# Fitting a helical minibinder to FliW

FliW is a flagellar assembly factor from bacteria of the order Bacillales. The site considered here combines hydrophobic and aromatic side chains on its strands and a helix with surrounding loops, some of them acidic.

The target sequence, which may be one domain of the protein: MSGTQNISIGKLFFEEGLPGFPDMQFFNISKEEANAPFYQMNSTEDETIGFWLIDPFVFFPEYQFVLPEYAKASLRLEDQNPSVAVLNIITLREEGQITINLKAPIVINRENRMAKQVILNEESYSLRHPLFQ

The starting minibinder, 89 residues long: LSRRAALKSPKLLREFIEESIRMMEAGQLEKGAIQLAEIAHMVAQSGNRELMETYLEVIREGRDEARGTENYLALKQLYKDFLKIYESQ

Folding the sequences together gives this model.
Amino acid sequence: MSGTQNISIGKLFFEEGLPGFPDMQFFNISKEEANAPFYQMNSTEDETIGFWLIDPFVFFPEYQFVLPEYAKASLRLEDQNPSVAVLNIITLREEGQITINLKAPIVINRENRMAKQVILNEESYSLRHPLFQ
Amino acid sequence: LSRRAALKSPKLLREFIEESIRMMEAGQLEKGAIQLAEIAHMVAQSGNRELMETYLEVIREGRDEARGTENYLALKQLYKDFLKIYESQ
């Protein structure tokens, strides 16, 4: 497997939407090639809204964060042995560089398929980190 | 052409890269660039120097051909980033 996580494709429910898209709650994650760490996430409510996502641990093995209490509650995560997946938005910038948003991972409860984009308090993580260093 | 199949030979890798560049030329700049970044990662992980050299060659050709178009900057950056990886091995 080219990814480091077991992430099922299909529907995701963002109860509170995404930052910037608070009314968009229903998304679908798809993957053209099982061996690649990249995913597409598209709104099922507005076909013009979509994002490229990546398994961040493939590129940044030391990436880590503490999930805030409010996010655990919002995702209905169990207190013991929570089953989560993490994907981060990547963007092609006008200057040609591909960047990853390490400051705001999308956290998925793998059991109920609820998802949330969580803004981390970690000051060292960048919204526009170069994907390749 | 699948990413896995593209890694089986320099010829298949060239075809995948050229197809991705045509995707960029057809107005799908972001999708094509991401596909090229995807295959770059897989080629680098393979450790296969012939495939890495093929990637550099084909991207260089595409970059040079894209000069003066909106696709140039993405191809230039992809080449620059991969060359660093290649030279580090």

All structures and binding effects here are computed, and however reasonable they look, none has been measured. Each mutant is made from, and compared with, the best design so far, called the template. Mutations are always in the binder.

## The target's W52 and acidic loop

K31, on binder helix 3, lies against target W52. What does K31N do?

Result: It is predicted to boost binding greatly, and this mutant becomes the template. N31 hydrogen-bonds to W52, which suggests that a short amide suits this spot. Binder M42 and A74 also gain contact with target A36 and L92, respectively, while binder R3 loses its salt bridge to target E32.

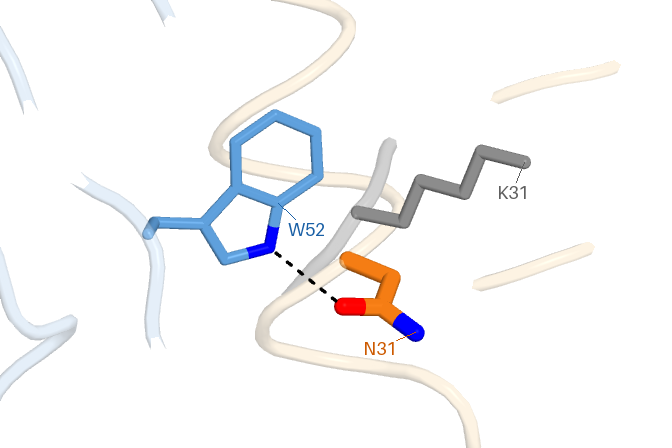
K31N beside target W52, with the old side chain in gray, the new one in orange and the target in blue. These views use one predicted model apiece and draw its polar contacts as dashes; the text goes by what most predictions agree on, which may be fewer bonds.

On binder helix 1, R3 rests against target E32 and E33. How does R3H fare?

Result: Predicted affinity is much lower. Histidine touches E33 but not E32. Shorter and mostly uncharged, it is probably a poor partner for this acidic loop.

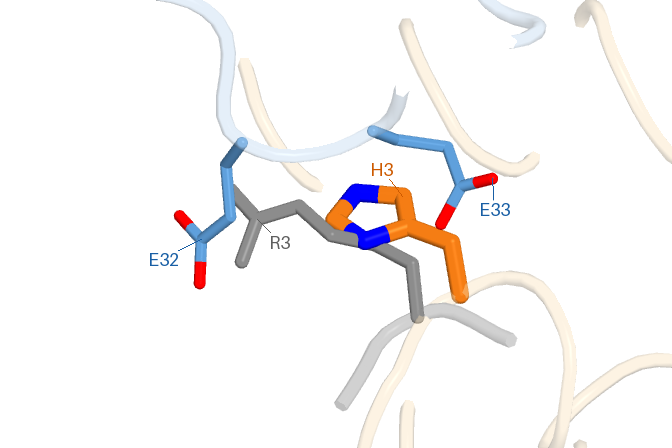
R3H beside target E32 and E33.

## The face of binder helix 3

Binder E38 meets target A36 and F38. What follows from E38D, which keeps the charge on a shorter chain?

Result: The mutant is predicted to bind far more weakly, and it cannot be placed reliably on the target. Charge alone seems insufficient, so glutamate's reach may matter.

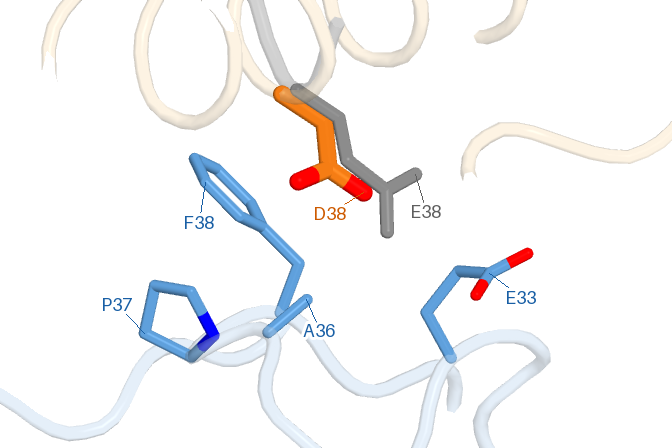
E38D with target E33, A36, P37 and F38.

Binder E30 lies against target L92 and hydrogen-bonds to its backbone. What if E30F puts a ring here?

Result: Predicted binding is sharply reduced, and the binding arrangement is uncertain. A phenylalanine side chain cannot form such a hydrogen bond, and its bulk may also interfere.

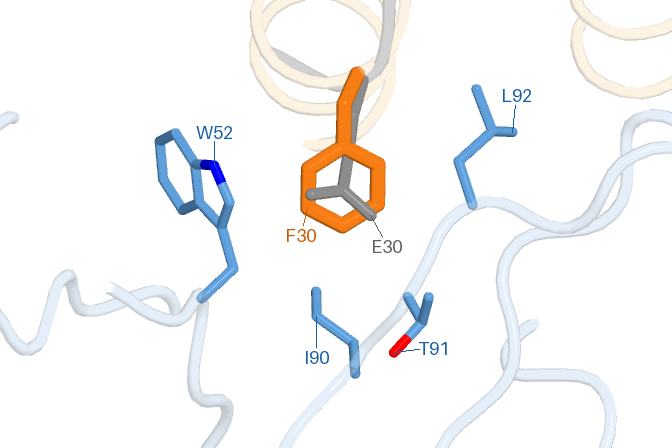
E30F, laid onto the template's pose, with target W52, I90, T91 and L92.

Binder N31 hydrogen-bonds to target W52. How does the longer amide of N31Q compare?

Result: It is predicted to diminish binding. Glutamine only grazes W52 and loses the hydrogen bond, probably because the extra methylene displaces the amide.

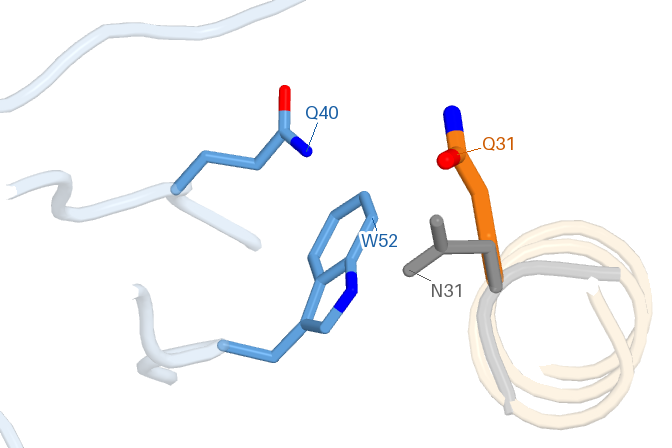
N31Q near target Q40 and W52.

Return to binder E38, against target A36 and F38. What does an aromatic side chain, E38Y, do?

Result: The calculation strongly disfavors it. The binder shifts, and tyrosine meets target P37, V58 and F59 instead. Some contacts appear elsewhere, but binder R3 leaves target E32, and binder R4 loses its salt bridge to target E33. The ring may be too large for the original arrangement.

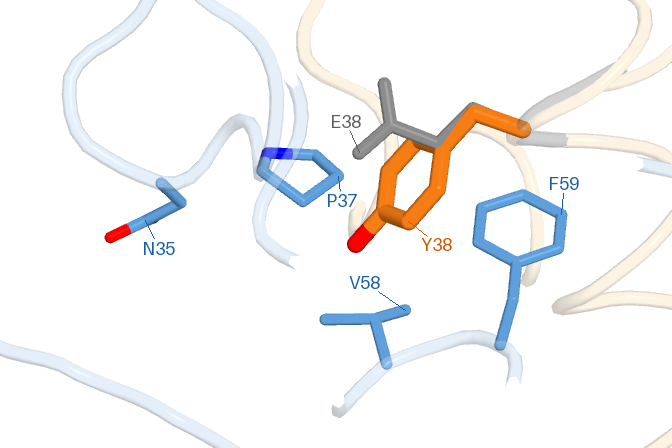
E38Y, with the old binder laid onto the new pose, near target N35, P37, V58 and F59.

While binder E38 contacts target A36 and F38, D81 on binder helix 5 touches target F132. What happens when E38D/D81E shortens one acid and lengthens the other?

Result: Predicted affinity is far lower, and no dependable complex emerges. E38D alone behaves similarly and could explain the loss, leaving the effect of D81E unknown.

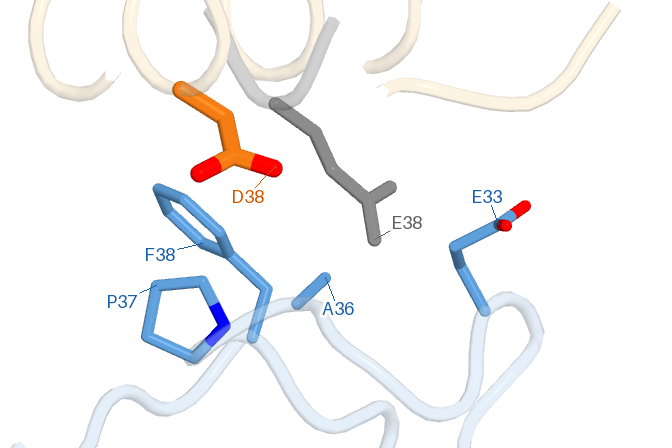
E38D in the double mutant, with target E33, A36, P37 and F38.

Binder N31 hydrogen-bonds to target W52, and binder A33 sits against target L92. How do the branched side chains of N31I/A33T fare?

Result: The pair is predicted to diminish binding greatly, and the binder's position is in doubt. Isoleucine lacks the amide and threonine might crowd L92, but their effects cannot be separated.

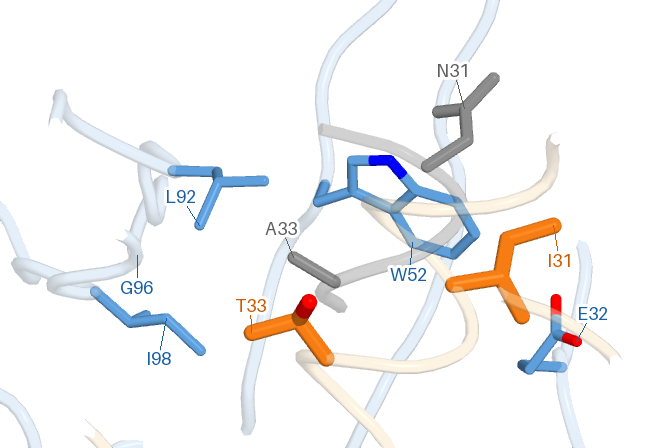
N31I/A33T with target E32, W52, L92, G96 and I98.

## The hydrophobic patch and its flanking loops

Binder I34, on helix 3, nestles among target F38, W52 and I90, while binder L73, on helix 5, touches target E95. What comes of I34A/L73I?

Result: Predicted binding is greatly reduced, with no trustworthy placement. Alanine may leave the hydrophobic patch underfilled, although L73I could contribute too.

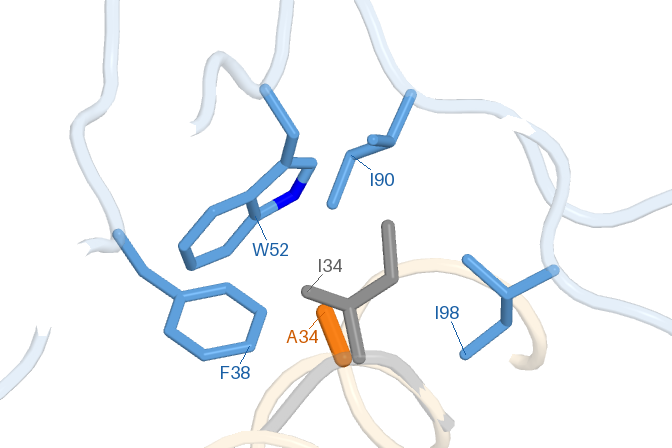
I34A, laid onto the template's pose, with target F38, W52, I90 and I98.

R4 on binder helix 1 forms a salt bridge with target E33, and H41 on binder helix 3 leans on target P37 and F59. What about R4K/H41N?

Result: This mutant is predicted to bind much more weakly, and its geometry is unresolved. Losing either arginine's broad charged group or histidine's ring might be responsible.

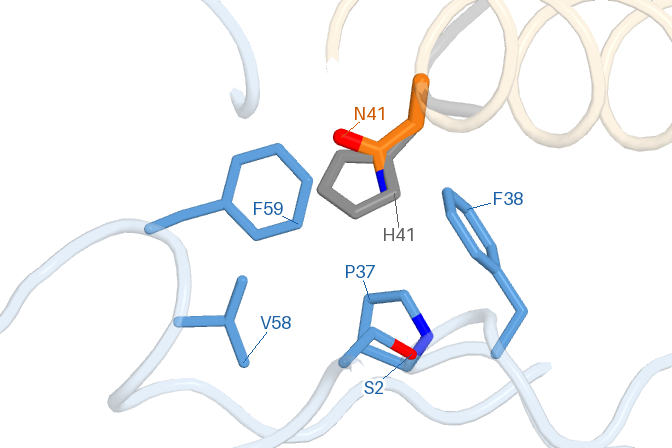
H41N, laid onto the template's pose, with target S2, P37, F38, V58 and F59.

Take binder R4 again, paired with target E33, and binder A33, against target L92. What does R4P/A33S do?

Result: It is heavily disfavored by the calculation, which settles on no reliable arrangement. Proline removes a charge and restricts the backbone, while serine brings a hydroxyl beside a leucine. Either could be costly.

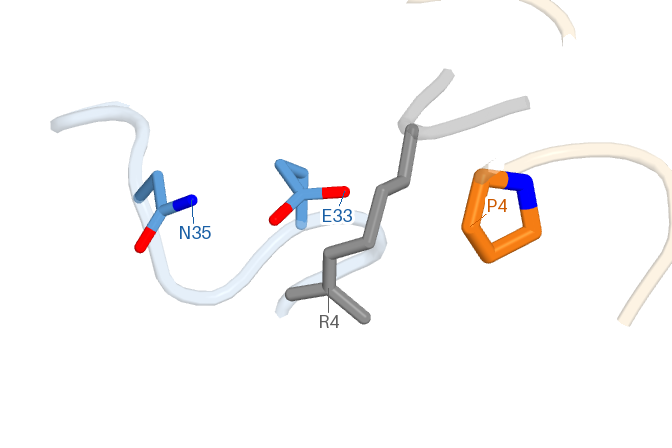
R4P, laid onto the template's pose, with target E33 and N35.

Binder R3 lies along target E32 and E33. How does R3K, which keeps the positive charge, compare?

Result: Predicted affinity is lower. Yet K3 forms a salt bridge with E32 and a backbone hydrogen bond with E33, and binder H41 gains contact with target F38. These contacts do not explain the decline.

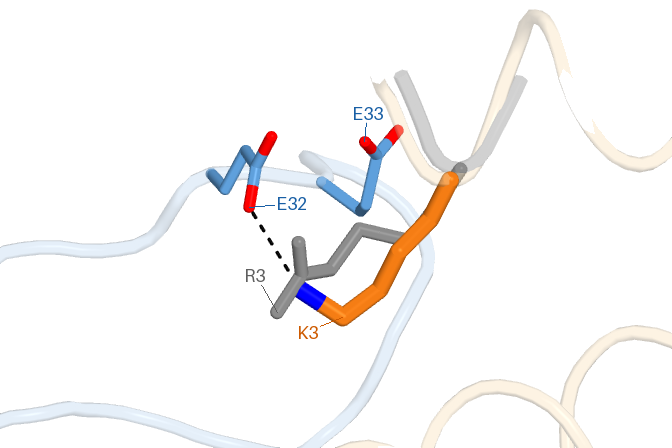
R3K beside target E32 and E33.

Binder I34 covers target F38, W52 and I90. What happens with the larger side chain of I34Y?

Result: The mutant is predicted to bind more weakly. Tyrosine keeps W52 and I90, reaches target T91, L92 and I98, and hydrogen-bonds to the L92 backbone. However, it leaves F38, binder E30 loses its own hydrogen bond to L92, and binder A74 parts from that leucine. These losses may outweigh the gains.

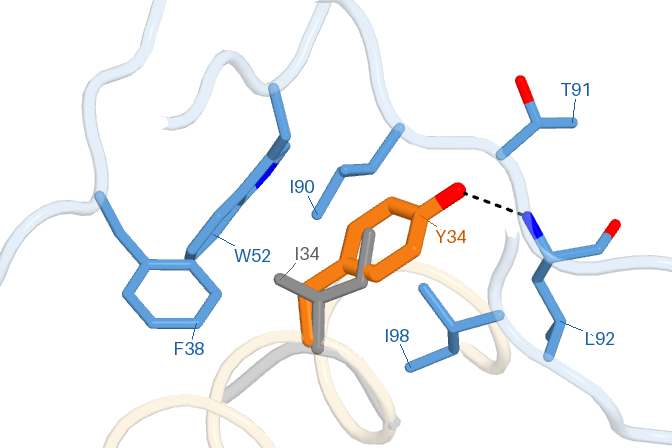
I34Y among target F38, W52, I90, T91, L92 and I98.

## The target's helix, strands and tail

F16 on binder helix 2 has no lasting contact with the target, whereas binder H41 touches target P37 and F59. What does F16R/H41W do?

Result: Predicted binding is improved, and both mutations join K31N in the template. W41 spreads across target M1, A36, P37, V58 and F59, while R16 makes no stable contact. Binder R3 regains its salt bridge to target E32. Binder R3 and R4 both gain backbone hydrogen bonds to target E33, though R4 loses its salt bridge there. The broad indole on a nonpolar surface is a plausible explanation, but neither mutation is tested alone.

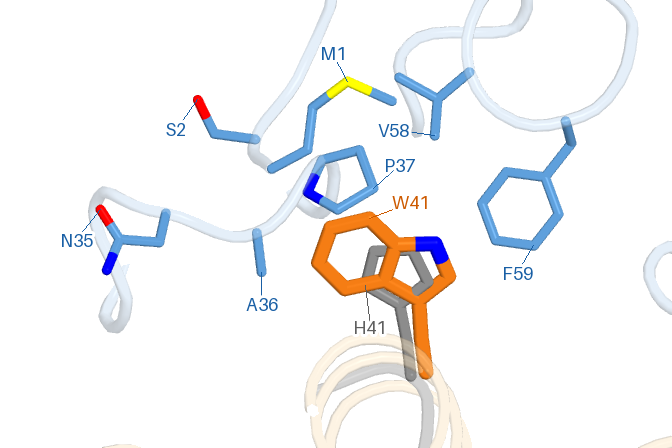
H41W with target M1, S2, N35, A36, P37, V58 and F59.

Binder R3 now bonds with target E32 and E33, and binder I34 still contacts target F38, W52 and I90. How does R3K/I34R fare?

Result: Predicted affinity is far lower. K3 keeps the polar links to the loop. R34 forms a salt bridge with E32 and touches W52, but abandons F38 and I90. The hydrogen bonds from binder E30 and N31 also vanish. Charge in the hydrophobic patch probably hurts, though R3K, disfavored on the previous template, may share the blame.

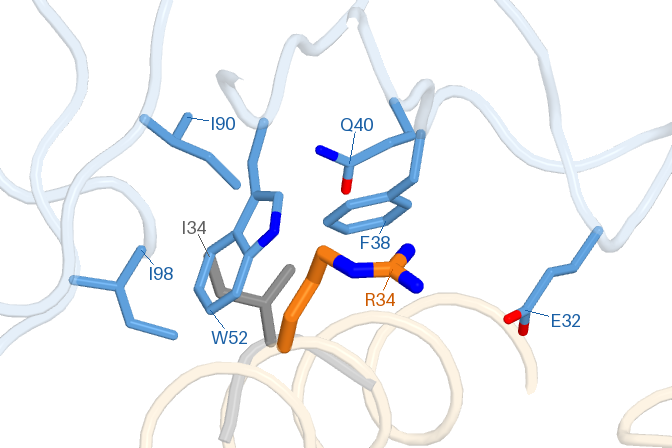
I34R with target E32, F38, Q40, W52, I90 and I98.

On binder helix 5, I85 only brushes target F132. What does I85L do?

Result: Predicted binding is essentially unchanged, and the template keeps I85. Leucine makes no persistent contact, so this position probably lies at the margin of the interface.

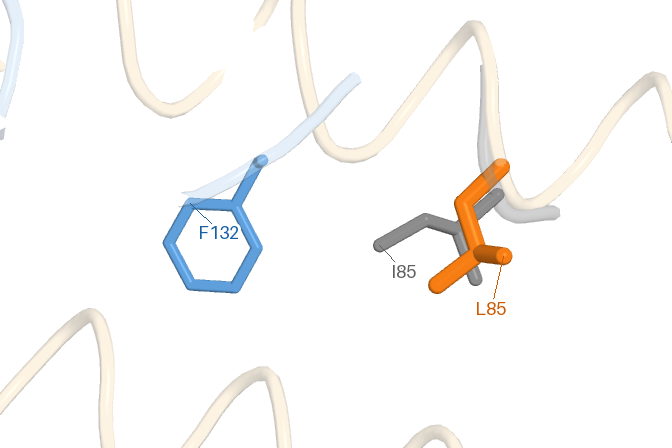
I85L near target F132.

## What the FliW surface asks of a binder

The best design carries F16R/K31N/H41W and is predicted to bind far more tightly than the start, with a confidently modelled interface.

Its sequence: LSRRAALKSPKLLRERIEESIRMMEAGQLENGAIQLAEIAWMVAQSGNRELMETYLEVIREGRDEARGTENYLALKQLYKDFLKIYESQ

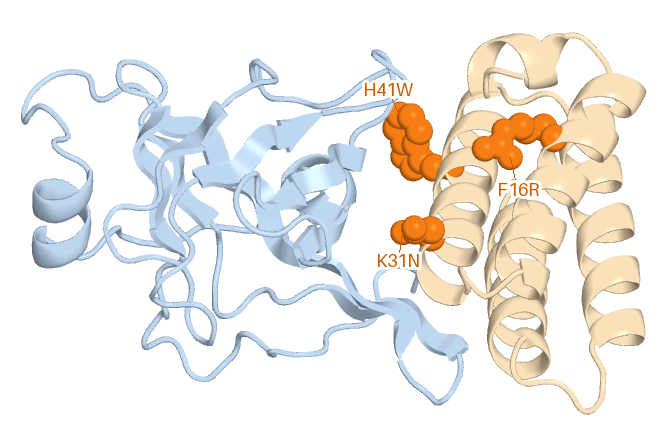
The final complex, with the target in pale blue, the binder in pale orange and the side chains of F16R/K31N/H41W as orange spheres.

The predictions favor an interface built around binder helix 3. The clearest evidence is for asparagine at 31, hydrogen-bonded to target W52. Isoleucine at 34 covers target F38, W52 and I90, while glutamates at 30 and 38 reach the target's L92 backbone and its A36 and F38, respectively. Tryptophan at 41, over target P37, V58 and F59, and a small alanine at 33, against target L92, also look suitable, though both conclusions rest on double mutants.

At the edges, the favored design sets arginines 3 and 4 against the target's acidic loop, and helix 5 against the target's E95 to Q97 stretch and its tail at F132 and Q133.

The calculations argue against lysine or glutamine at binder position 31, phenylalanine at 30, aspartate or tyrosine at 38, tyrosine at 34, and histidine or lysine at 3. Alanine and arginine at 34 look risky too. Above all, they favor side chains of fitting length and shape: keeping a charge or adding contacts does not by itself raise predicted affinity.